A binder for this site on a bacterial DUF4376 domain-containing protein has to cover a mostly helical surface where hydrophobic side chains lie among lysines and glutamates, with a short strand and loop alongside. The problem is to bury the nonpolar parts while accommodating both kinds of charge.

Target sequence: IISYEIKEKTLEELKELKLEELKAIKEEKLLFMPFKNTTFQIDTEAKINISGKVSEIMLANLNNTPLENIAWIDKDNKIITLNKEEFLEFGVGIAKYTESIIFKNDELRNKVKNATSLEELNLIAWESEK

Starting antibody Fv: VH: EVQLQQSGPELVKPGASVKMSCKASGYSDSFVEDHWVKQKPGQGLEWIGYIDTIFGYTKYNEKFKGKATLTSDKSSSTAYMELSSLTSEDSAVYYCARDLPGNYWGQGTLVTVSA VL: DIVMTQSPATLSVTPGDRVSLSCRASQSVGFLLHWYRQKSHESPRLLIKYATFLESGIPSRFSGSGSGSDFTLSINSVEPEDVGVYYCQNDYGYPLTFGSGTKLEIK

Predicted starting complex, target first:
């Protein structure tokens, strides 16, 4: 019979595991944005298409050829209709949402790096309890 | 429709702290930012910062770092701002606003700092 | 910080006048410029967002124009209810900044 002794991980090793956990969660959050009681995909290709539509809305407004309603597909492939003002809010909101995720992740990473105990490390999460 | 209800007026002494609230009515799963804006009597509007409703990320006007602290409680749909080390320069009306630009503003909280 | 300079500081007009309020940003803000009106003892109210888009419920006599660093709010026929202070707001860069305001008065 072969038995293995598993040694406790050091605080530094636990920090590295926490950093990888935070990164994985960040990357997942960057793919989807809640908006108007649904969720839209906002990966790189989606961002390009959304930006193109925002440009079209701005151009249509300048040329007095208004877009009426914009049909867009949510994360569950349902067709959601947005008016031009809602779509502009959506498109502008992507930058704000993305920034919040990137800088929240940076805050969490800094808390991990500065933690001095396992108790402190275990309190670090994307969503504080409550 | 969203309504923002702010806590009542505060009369406080210099050096003290005050914590005010901004409670949102109406449910939303949307990503929004709860902003705070200062207006001294007879003066213009000054942006303090925001806290987002999903991740709790805060951004501050550098002028207010160390003065203002923004927090939130998702379970009660309430955003908070605490002002510390109060001086007469902090006497103002403080508004919360759900998103800027936007139409959802609280009624304002008057803070008066008086010796 | 992006400085928003509004002119004039005060504008006294007669009902029916056409007026233009100026807002200049110290650097380009693209289309991320918004206009509010604040009446005495009230919270600000959004009039125009993204430089040119009229907010729902705002009378069609209000319009916005401009992009980049020069913006104009126009009222094509001022009414007595239009008195108040008008603010422009930068939404391009942080900190978000408001102009110093234009006070609109009726003679």
């Amino acid at each position: 019979i072969i038995s293995y002794e598993i040694k406790e991980k050091t605080l530094e090793e636990l920090k590295e595991l926490k950093l990888e956990e935070l990164k994985a969660i960040k990357e997942e959050k960057l793919l989807f944005m809640p908006f108007k009681n649904t969720t839209f995909q906002i990966d790189t290709e989606a961002k390009i298409n959304i930006s193109g539509k925002v440009s079209e809305i701005m151009l249509a407004n300048l040329n007095n050829t208004p877009l009426e309603n914009i049909a867009w597909i949510d994360k569950d492939n349902k067709i959601i209709t947005l008016n031009k003002e809602e779509f502009l809010e959506f498109g502008v909101g992507i930058a704000k949402y993305t920034e919040s995720i990137i800088f929240k992740n940076d805050e969490l990473r800094n808390k991990v790096k500065n933690a001095t105990s396992l108790e402190e490390l275990n309190l670090i999460a994307w969503e504080s309890e409550k | 429709e969203v309504q923002l209800q702010q806590s009542g007026p505060e009369l406080v002494k210099p050096g003290a702290s005050v914590k005010m609230s901004c409670k949102a009515s109406g449910y939303s799963d949307s990503f929004v930012e709860d902003h705070w804006v200062k207006q001294k009597p007879g003066q213009g509007l000054e942006w303090i910062g925001y806290i987002d409703t999903i991740f709790g990320y805060t951004k501050y006007n550098e002028k207010f770092k160390g003065k203002a602290t923004l927090t939130s409680d998702k379970s009660s749909s309430t955003a908070y701002m605490e002002l510390s080390s109060l001086t007469s320069e902090d006497s103002a009306v403080y508004y919360c606003a759900r998103d800027l630009p936007g139409n959802y503003w609280g009624q304002g909280t008057l803070v008066t700092v008086s010796a | 910080d992006i400085v928003m300079t509004q002119s004039p500081a005060t504008l006294s007009v007669t009902p029916g006048d056409r007026v233009s309020l100026s807002c200049r940003a110290s650097q380009s803000v693209g289309f991320l410029l918004h206009w509010y009106r604040q009446k005495s003892h009230e919270s600000p109210r959004l009039l125009i967002k993204y430089a040119t888009f009229l907010e729902s419920g705002i009378p069609s006599r209000f319009s916005g124009s401009g992009s980049g660093s020069d913006f104009t709010l126009s009222i094509n026929s001022v009414e007595p209810e239009d008195v108040g202070v008008y603010y422009c707001q930068n939404d391009y860069g942080y900190p978000l900044t408001f102009g110093s305001g234009t006070k609109l008065e009726i003679k």

Binder residues are marked HC (heavy chain) or LC (light chain), and unmarked residues belong to the target. Numbering is sequential along each chain, with no antibody scheme applied. All structures and outcomes here are computed predictions, not laboratory measurements. Each trial is compared with the parent sequence, meaning the best design up to that point.

## Trial 1: HC S30D

HC S30, in CDR-H1, hydrogen bonds to the backbone of K36. HC S30D is predicted to strengthen binding and joins the parent sequence. The aspartate rests against F35 and K36 and bonds to the backbone of both K36 and N37. A carboxylate accepts hydrogen bonds well, so it probably grips this loop more fully than a hydroxyl does.

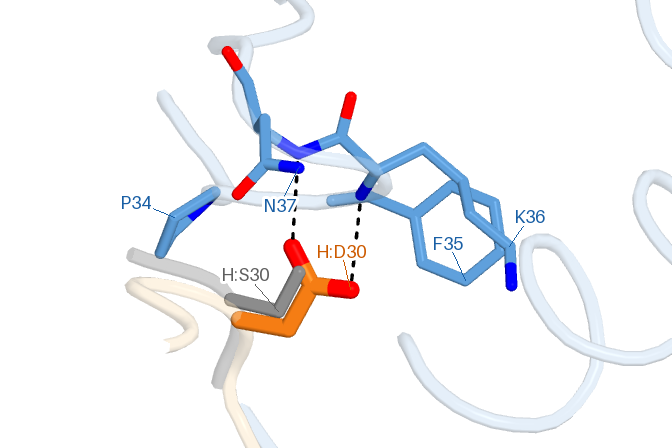
HC S30D beside P34, F35, K36 and N37, with the old side chain gray, the new one orange and target residues blue. Dashes in these pictures mark polar contacts in a single prediction; the text counts only contacts that most of the models share.

## Trial 2: HC D29M/D52N/P101Y

HC D29 in CDR-H1 grazes P34 and N37, HC D52 in CDR-H2 grazes S100, and HC P101 in CDR-H3 makes no consistent contact. Together, the substitutions push predicted binding sharply downward. None of the new residues gains a contact, and HC D30 loses its hold on F35 and the loop backbone. That indirect loss may contribute, but no single substitution can be blamed.

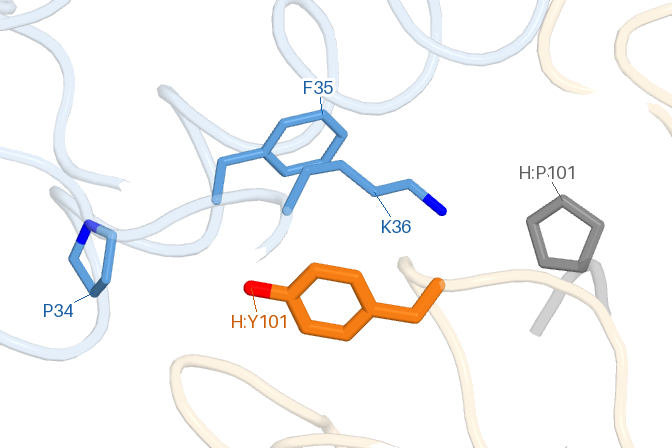
HC P101Y with P34, F35 and K36, the old binder laid onto the new pose.

## Trial 3: LC F53D

LC F53, in CDR-L2, lies against I57, M58, N61 and L88. The LC F53D variant's predicted affinity drops steeply, and no reliable bound arrangement emerges. The likely cause is that a small, charged side chain cannot replace a ring on this largely hydrophobic patch.

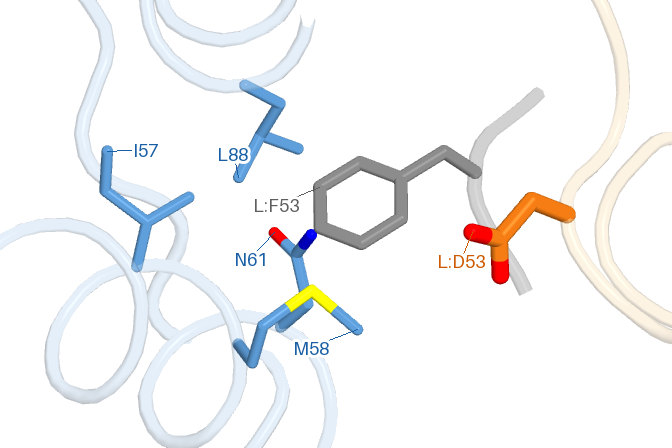
LC F53D with I57, M58, N61 and L88.

## Trial 4: HC D30G with LC F31V/Y50D

HC D30 holds the F35–N37 stretch, LC F31 in CDR-L1 touches M58, and LC Y50 in CDR-L2 covers L88 and V92. Against the parent sequence, this variant loses heavily on predicted affinity. It cannot be placed on the target with confidence. A hydrogen-bonding side chain and two rings disappear at once, so their separate costs are unclear.

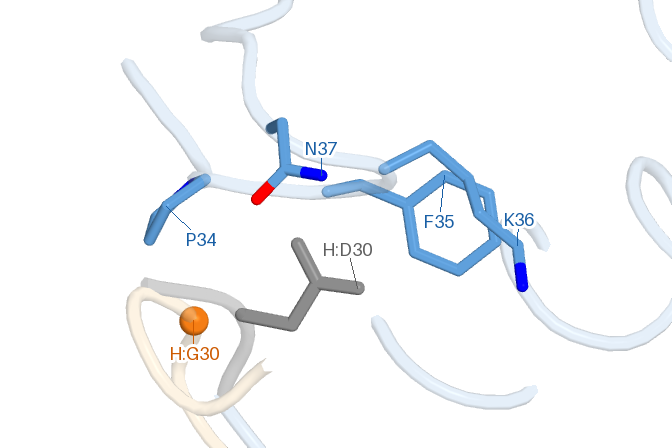
HC D30G with P34, F35, K36 and N37, the variant laid onto the earlier design's pose.

## Trial 5: LC D91Q

LC D91, in CDR-L3, forms a salt bridge with K96. LC D91Q leaves predicted binding about unchanged and is not kept. The glutamine only brushes V92 and K96, while HC E33 picks up a salt bridge to K96. One acid plausibly stands in for the other.

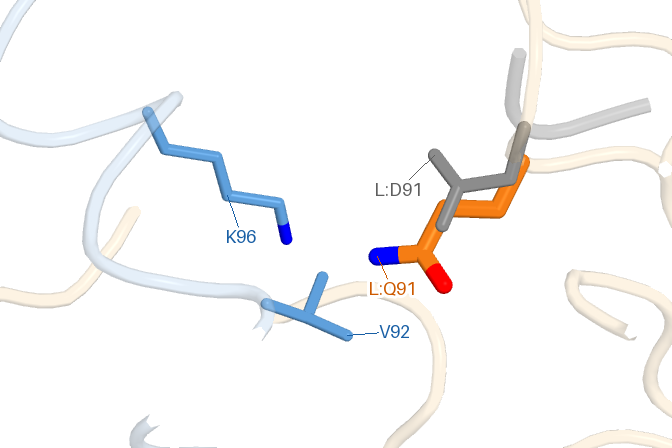
LC D91Q with V92 and K96.

## Trial 6: HC F55T

HC F55, in CDR-H2, nestles among K29, Y97, I101, K104 and W126, and its backbone hydrogen bonds to K104. Basically, HC F55T pushes predicted binding downward. Only the backbone bond survives, and HC D30 shifts to P34, giving up its F35 contact and loop bonds. Threonine seems too small to fill the space the ring occupies.

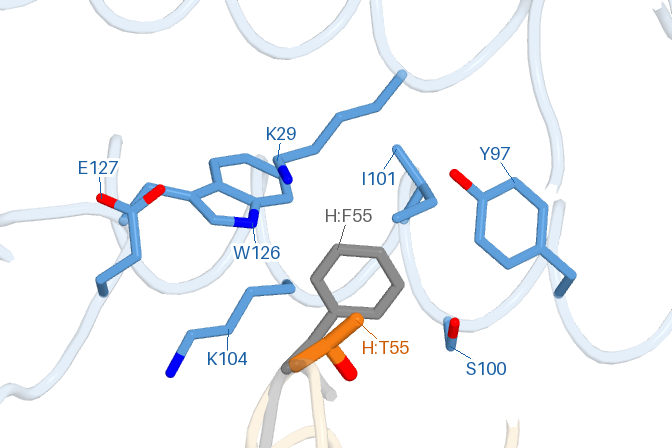
HC F55T with K29, Y97, S100, I101, K104, W126 and E127.

## Trial 7: HC F55H

Here histidine replaces the same phenylalanine, between K29, Y97, I101, K104 and W126. The variant's modelled affinity decreases. Histidine keeps the backbone bond, still touches K29 and W126, and adds hydrogen bonds to K29 and S100, but loses Y97 and I101. The polar gains apparently do not repay the lost hydrophobic contact.

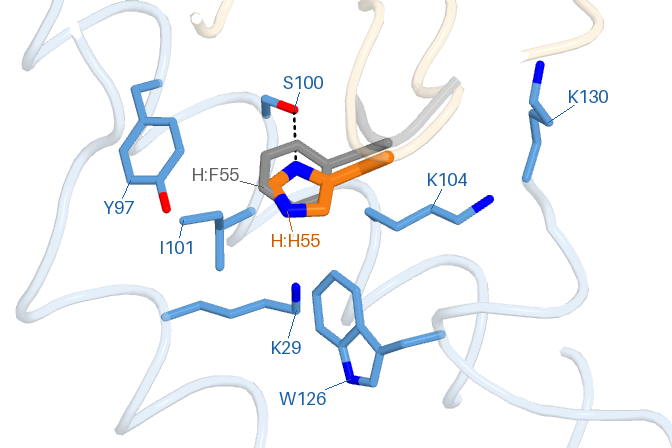
HC F55H with K29, Y97, S100, I101, K104, W126 and K130.

## Trial 8: HC D99G

HC D99, in CDR-H3, sits close to the like-charged E89. The HC D99G variant wins on predicted affinity and becomes the parent sequence. Glycine makes no lasting contact, but HC E33 gains a salt bridge to K96 and HC F31 a backbone-to-backbone hydrogen bond with P34. Relief of charge repulsion is the simplest explanation, though added loop flexibility could also help.

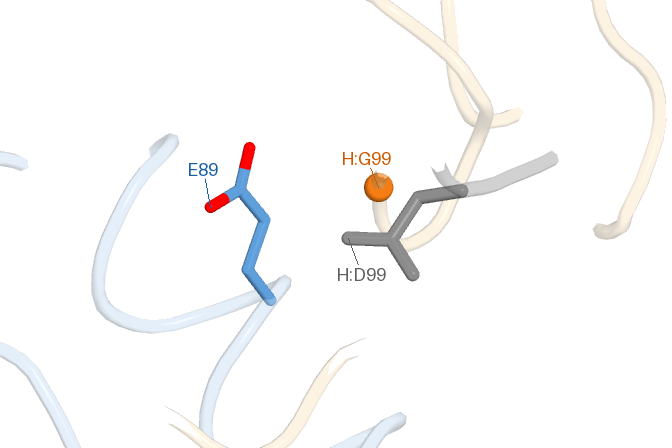
HC D99G beside E89.

## Trial 9: LC Y50D

The ring of LC Y50 covers L88 and V92. LC Y50D greatly weakens predicted binding, leaving no dependable model of the complex. Aspartate probably both uncovers these nonpolar residues and brings negative charge near E89. This substitution alone could account for the result of trial 4, which therefore says little about its other changes.

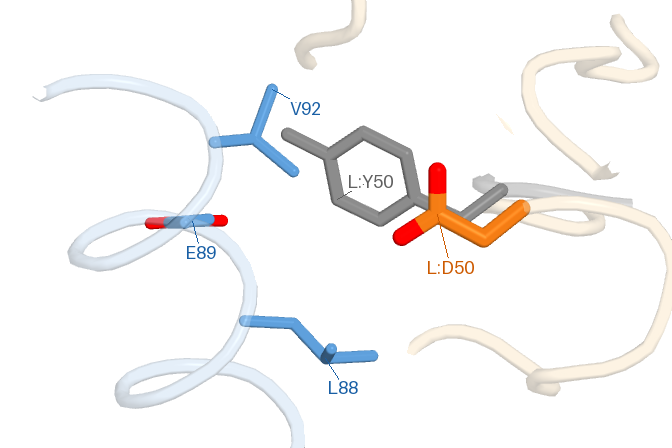
LC Y50D with L88, E89 and V92, the variant laid onto the earlier design's pose.

## Trial 10: HC F31N

HC F31, in CDR-H1, presses against K96, Y97 and S100, and its backbone bonds to P34. HC F31N sends predicted binding far downward. The asparagine merely skims M33 and P34, and HC D52 loses a hydrogen bond to S100. A short amide presumably cannot supply the broad nonpolar face that this part of the helix accepts.

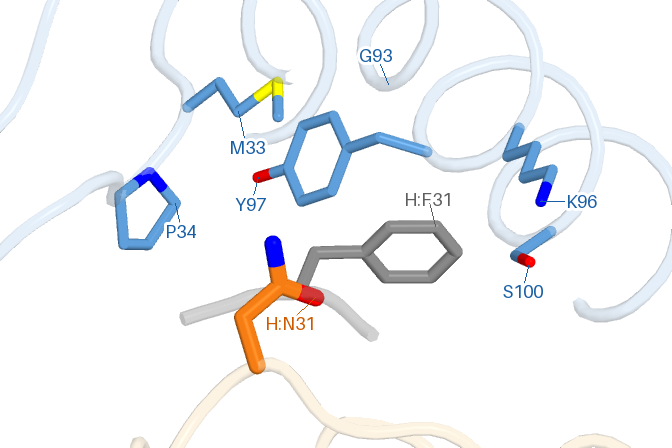
HC F31N with M33, P34, G93, K96, Y97 and S100.

## Trial 11: HC F55S

HC F55 still contacts K29, Y97, I101, K104 and W126. The HC F55S variant's computed affinity falls by a large margin. Serine retains only the backbone bond to K104, and both HC F31 and HC D52 lose contact with S100. As with threonine and histidine, the result suggests a need for hydrophobic bulk, of which serine offers least.

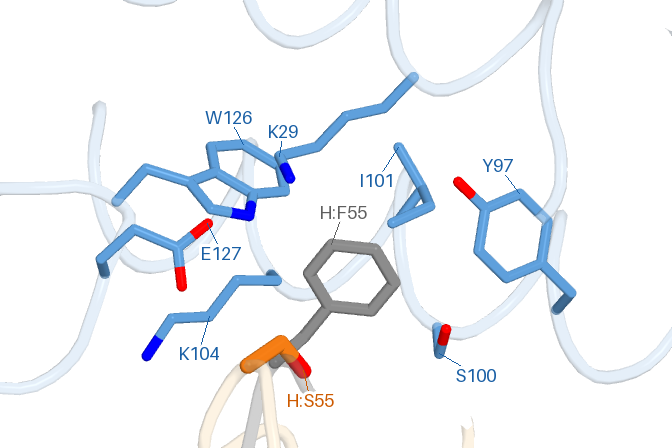
HC F55S with K29, Y97, S100, I101, K104, W126 and E127.

## Trial 12: HC E33F/P101A with LC T52S

HC E33 in CDR-H1 forms a salt bridge with K96, HC P101 has no regular partner, and LC T52 in CDR-L2 hydrogen bonds to N61. The variant beats the parent sequence on predicted affinity, and all three substitutions are carried forward.

HC F33 lies against K96, LC S52 keeps the N61 bond and adds one through its backbone, and HC A101 remains out of contact. Elsewhere, HC L100 gains contact with E89, while HC F31 loses its P34 bond and LC K49 leaves E85. A ring can suit lysine's long hydrocarbon stem, especially with LC D91 pairing its charge, but the gain cannot be assigned to any one substitution.

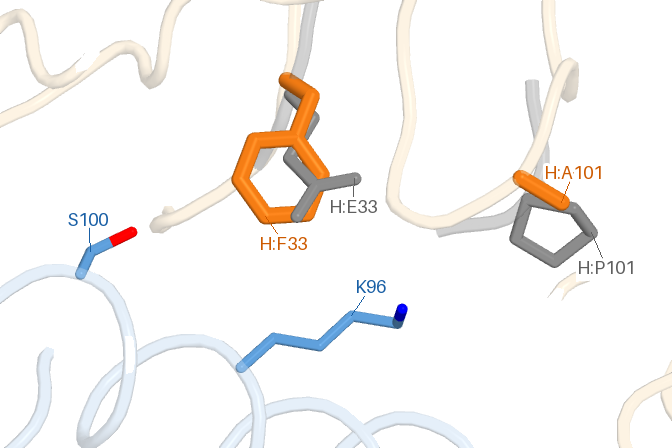
HC E33F/P101A with K96 and S100.

## Trial 13: HC T58A

HC T58, in CDR-H2, has no persistent contact with the target. HC T58A leaves expected binding essentially the same and is not adopted. Alanine makes no contact either, consistent with a position outside the interface.

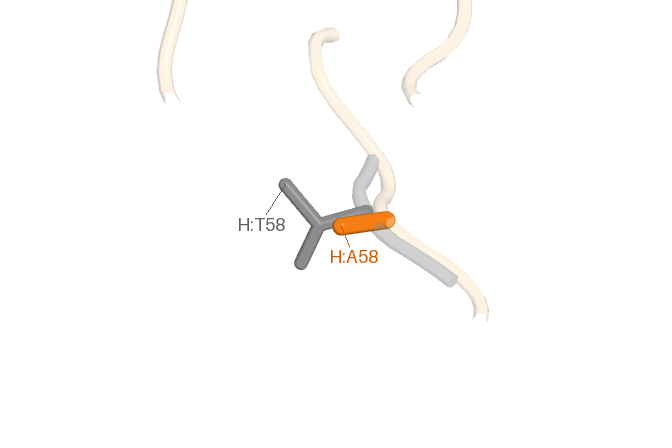
HC T58A, with no target residue close enough to draw.

## Trial 14: LC L54V

LC L54, in CDR-L2, only just reaches E85. LC L54V moves predicted binding nowhere in particular, so the leucine stays. Valine has the same marginal contact, and the smaller side chain probably has little to lose.

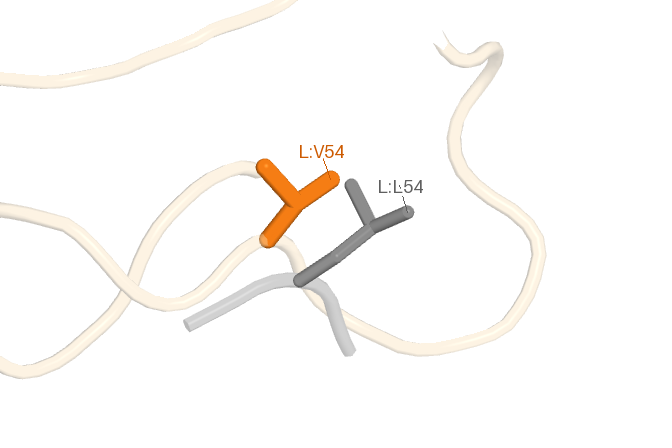
LC L54V, with no target residue near enough to show.

## Trial 15: HC I54P with LC K49H/L54V

HC I54 in CDR-H2 grazes P34, the framework residue LC K49 now forms a salt bridge with E89, and LC L54 grazes E85. This variant's predicted affinity decreases, and it is set aside.

LC H49 rests on E85 without the salt bridge, HC P54 has no stable contact, and LC V54 remains marginal. HC Y27 and HC D29 gain contacts around F35 and K36, but HC D30 loses its K36 bond, HC F31 leaves K96, and HC F55 leaves Y97. Since LC L54V alone is neutral, the lost charge pair or a proline-induced shift beside HC F55 is the likelier cause.

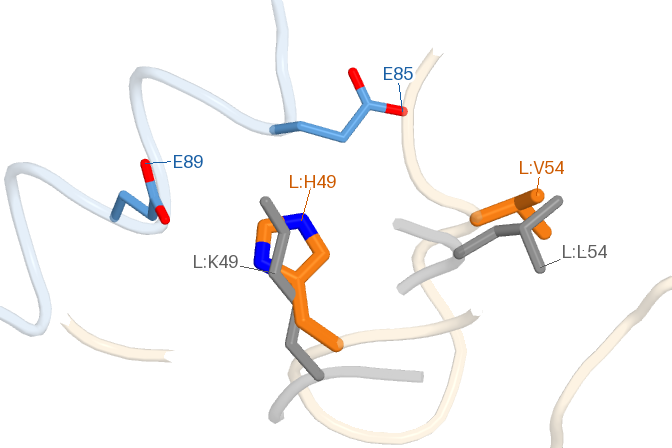
LC K49H/L54V with E85 and E89.

## What the target wants

The best design comes from trial 12 and carries HC S30D/E33F/D99G/P101A with LC T52S. Its predicted binding is far better than that of the starting design, and its modelled interface is moderately confident.

Final sequence: VH: EVQLQQSGPELVKPGASVKMSCKASGYSDDFVFDHWVKQKPGQGLEWIGYIDTIFGYTKYNEKFKGKATLTSDKSSSTAYMELSSLTSEDSAVYYCARGLAGNYWGQGTLVTVSA VL: DIVMTQSPATLSVTPGDRVSLSCRASQSVGFLLHWYRQKSHESPRLLIKYASFLESGIPSRFSGSGSGSDFTLSINSVEPEDVGVYYCQNDYGYPLTFGSGTKLEIK

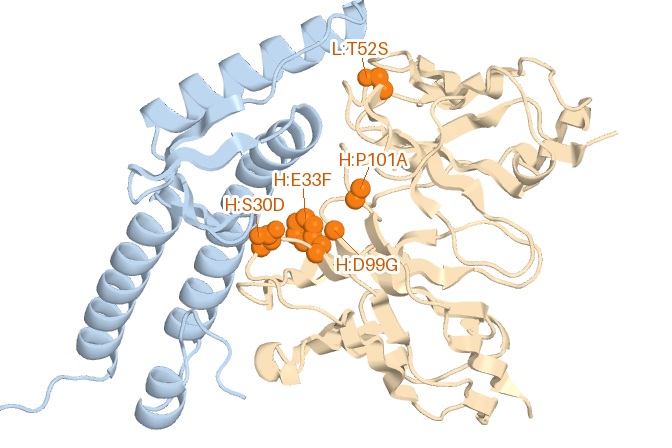
The final complex, with the target pale blue, the binder pale orange and side chains that differ from the start as orange spheres.

The predictions favor large, hydrophobic aromatic side chains at HC F31 against K96, Y97 and S100, at HC F55 among K29, Y97, I101 and W126, at LC Y50 over L88 and V92, and at LC F53 over I57, M58 and L88. Every smaller polar or charged replacement tried at these positions lowers predicted affinity.

Around those rings, they favor aspartate at HC 30 for the K36–N37 backbone and glycine over aspartate at HC 99, near E89. HC F33 against K96, LC S52 at N61 and LC K49 opposite E89 fit the best model, though none is tested alone. LC 91, HC 58 and LC 54 tolerate the substitutions tried. Above all, the predictions argue against placing acids on the hydrophobic patches or beside E89, and against trading a well-seated ring for hydrogen bonds.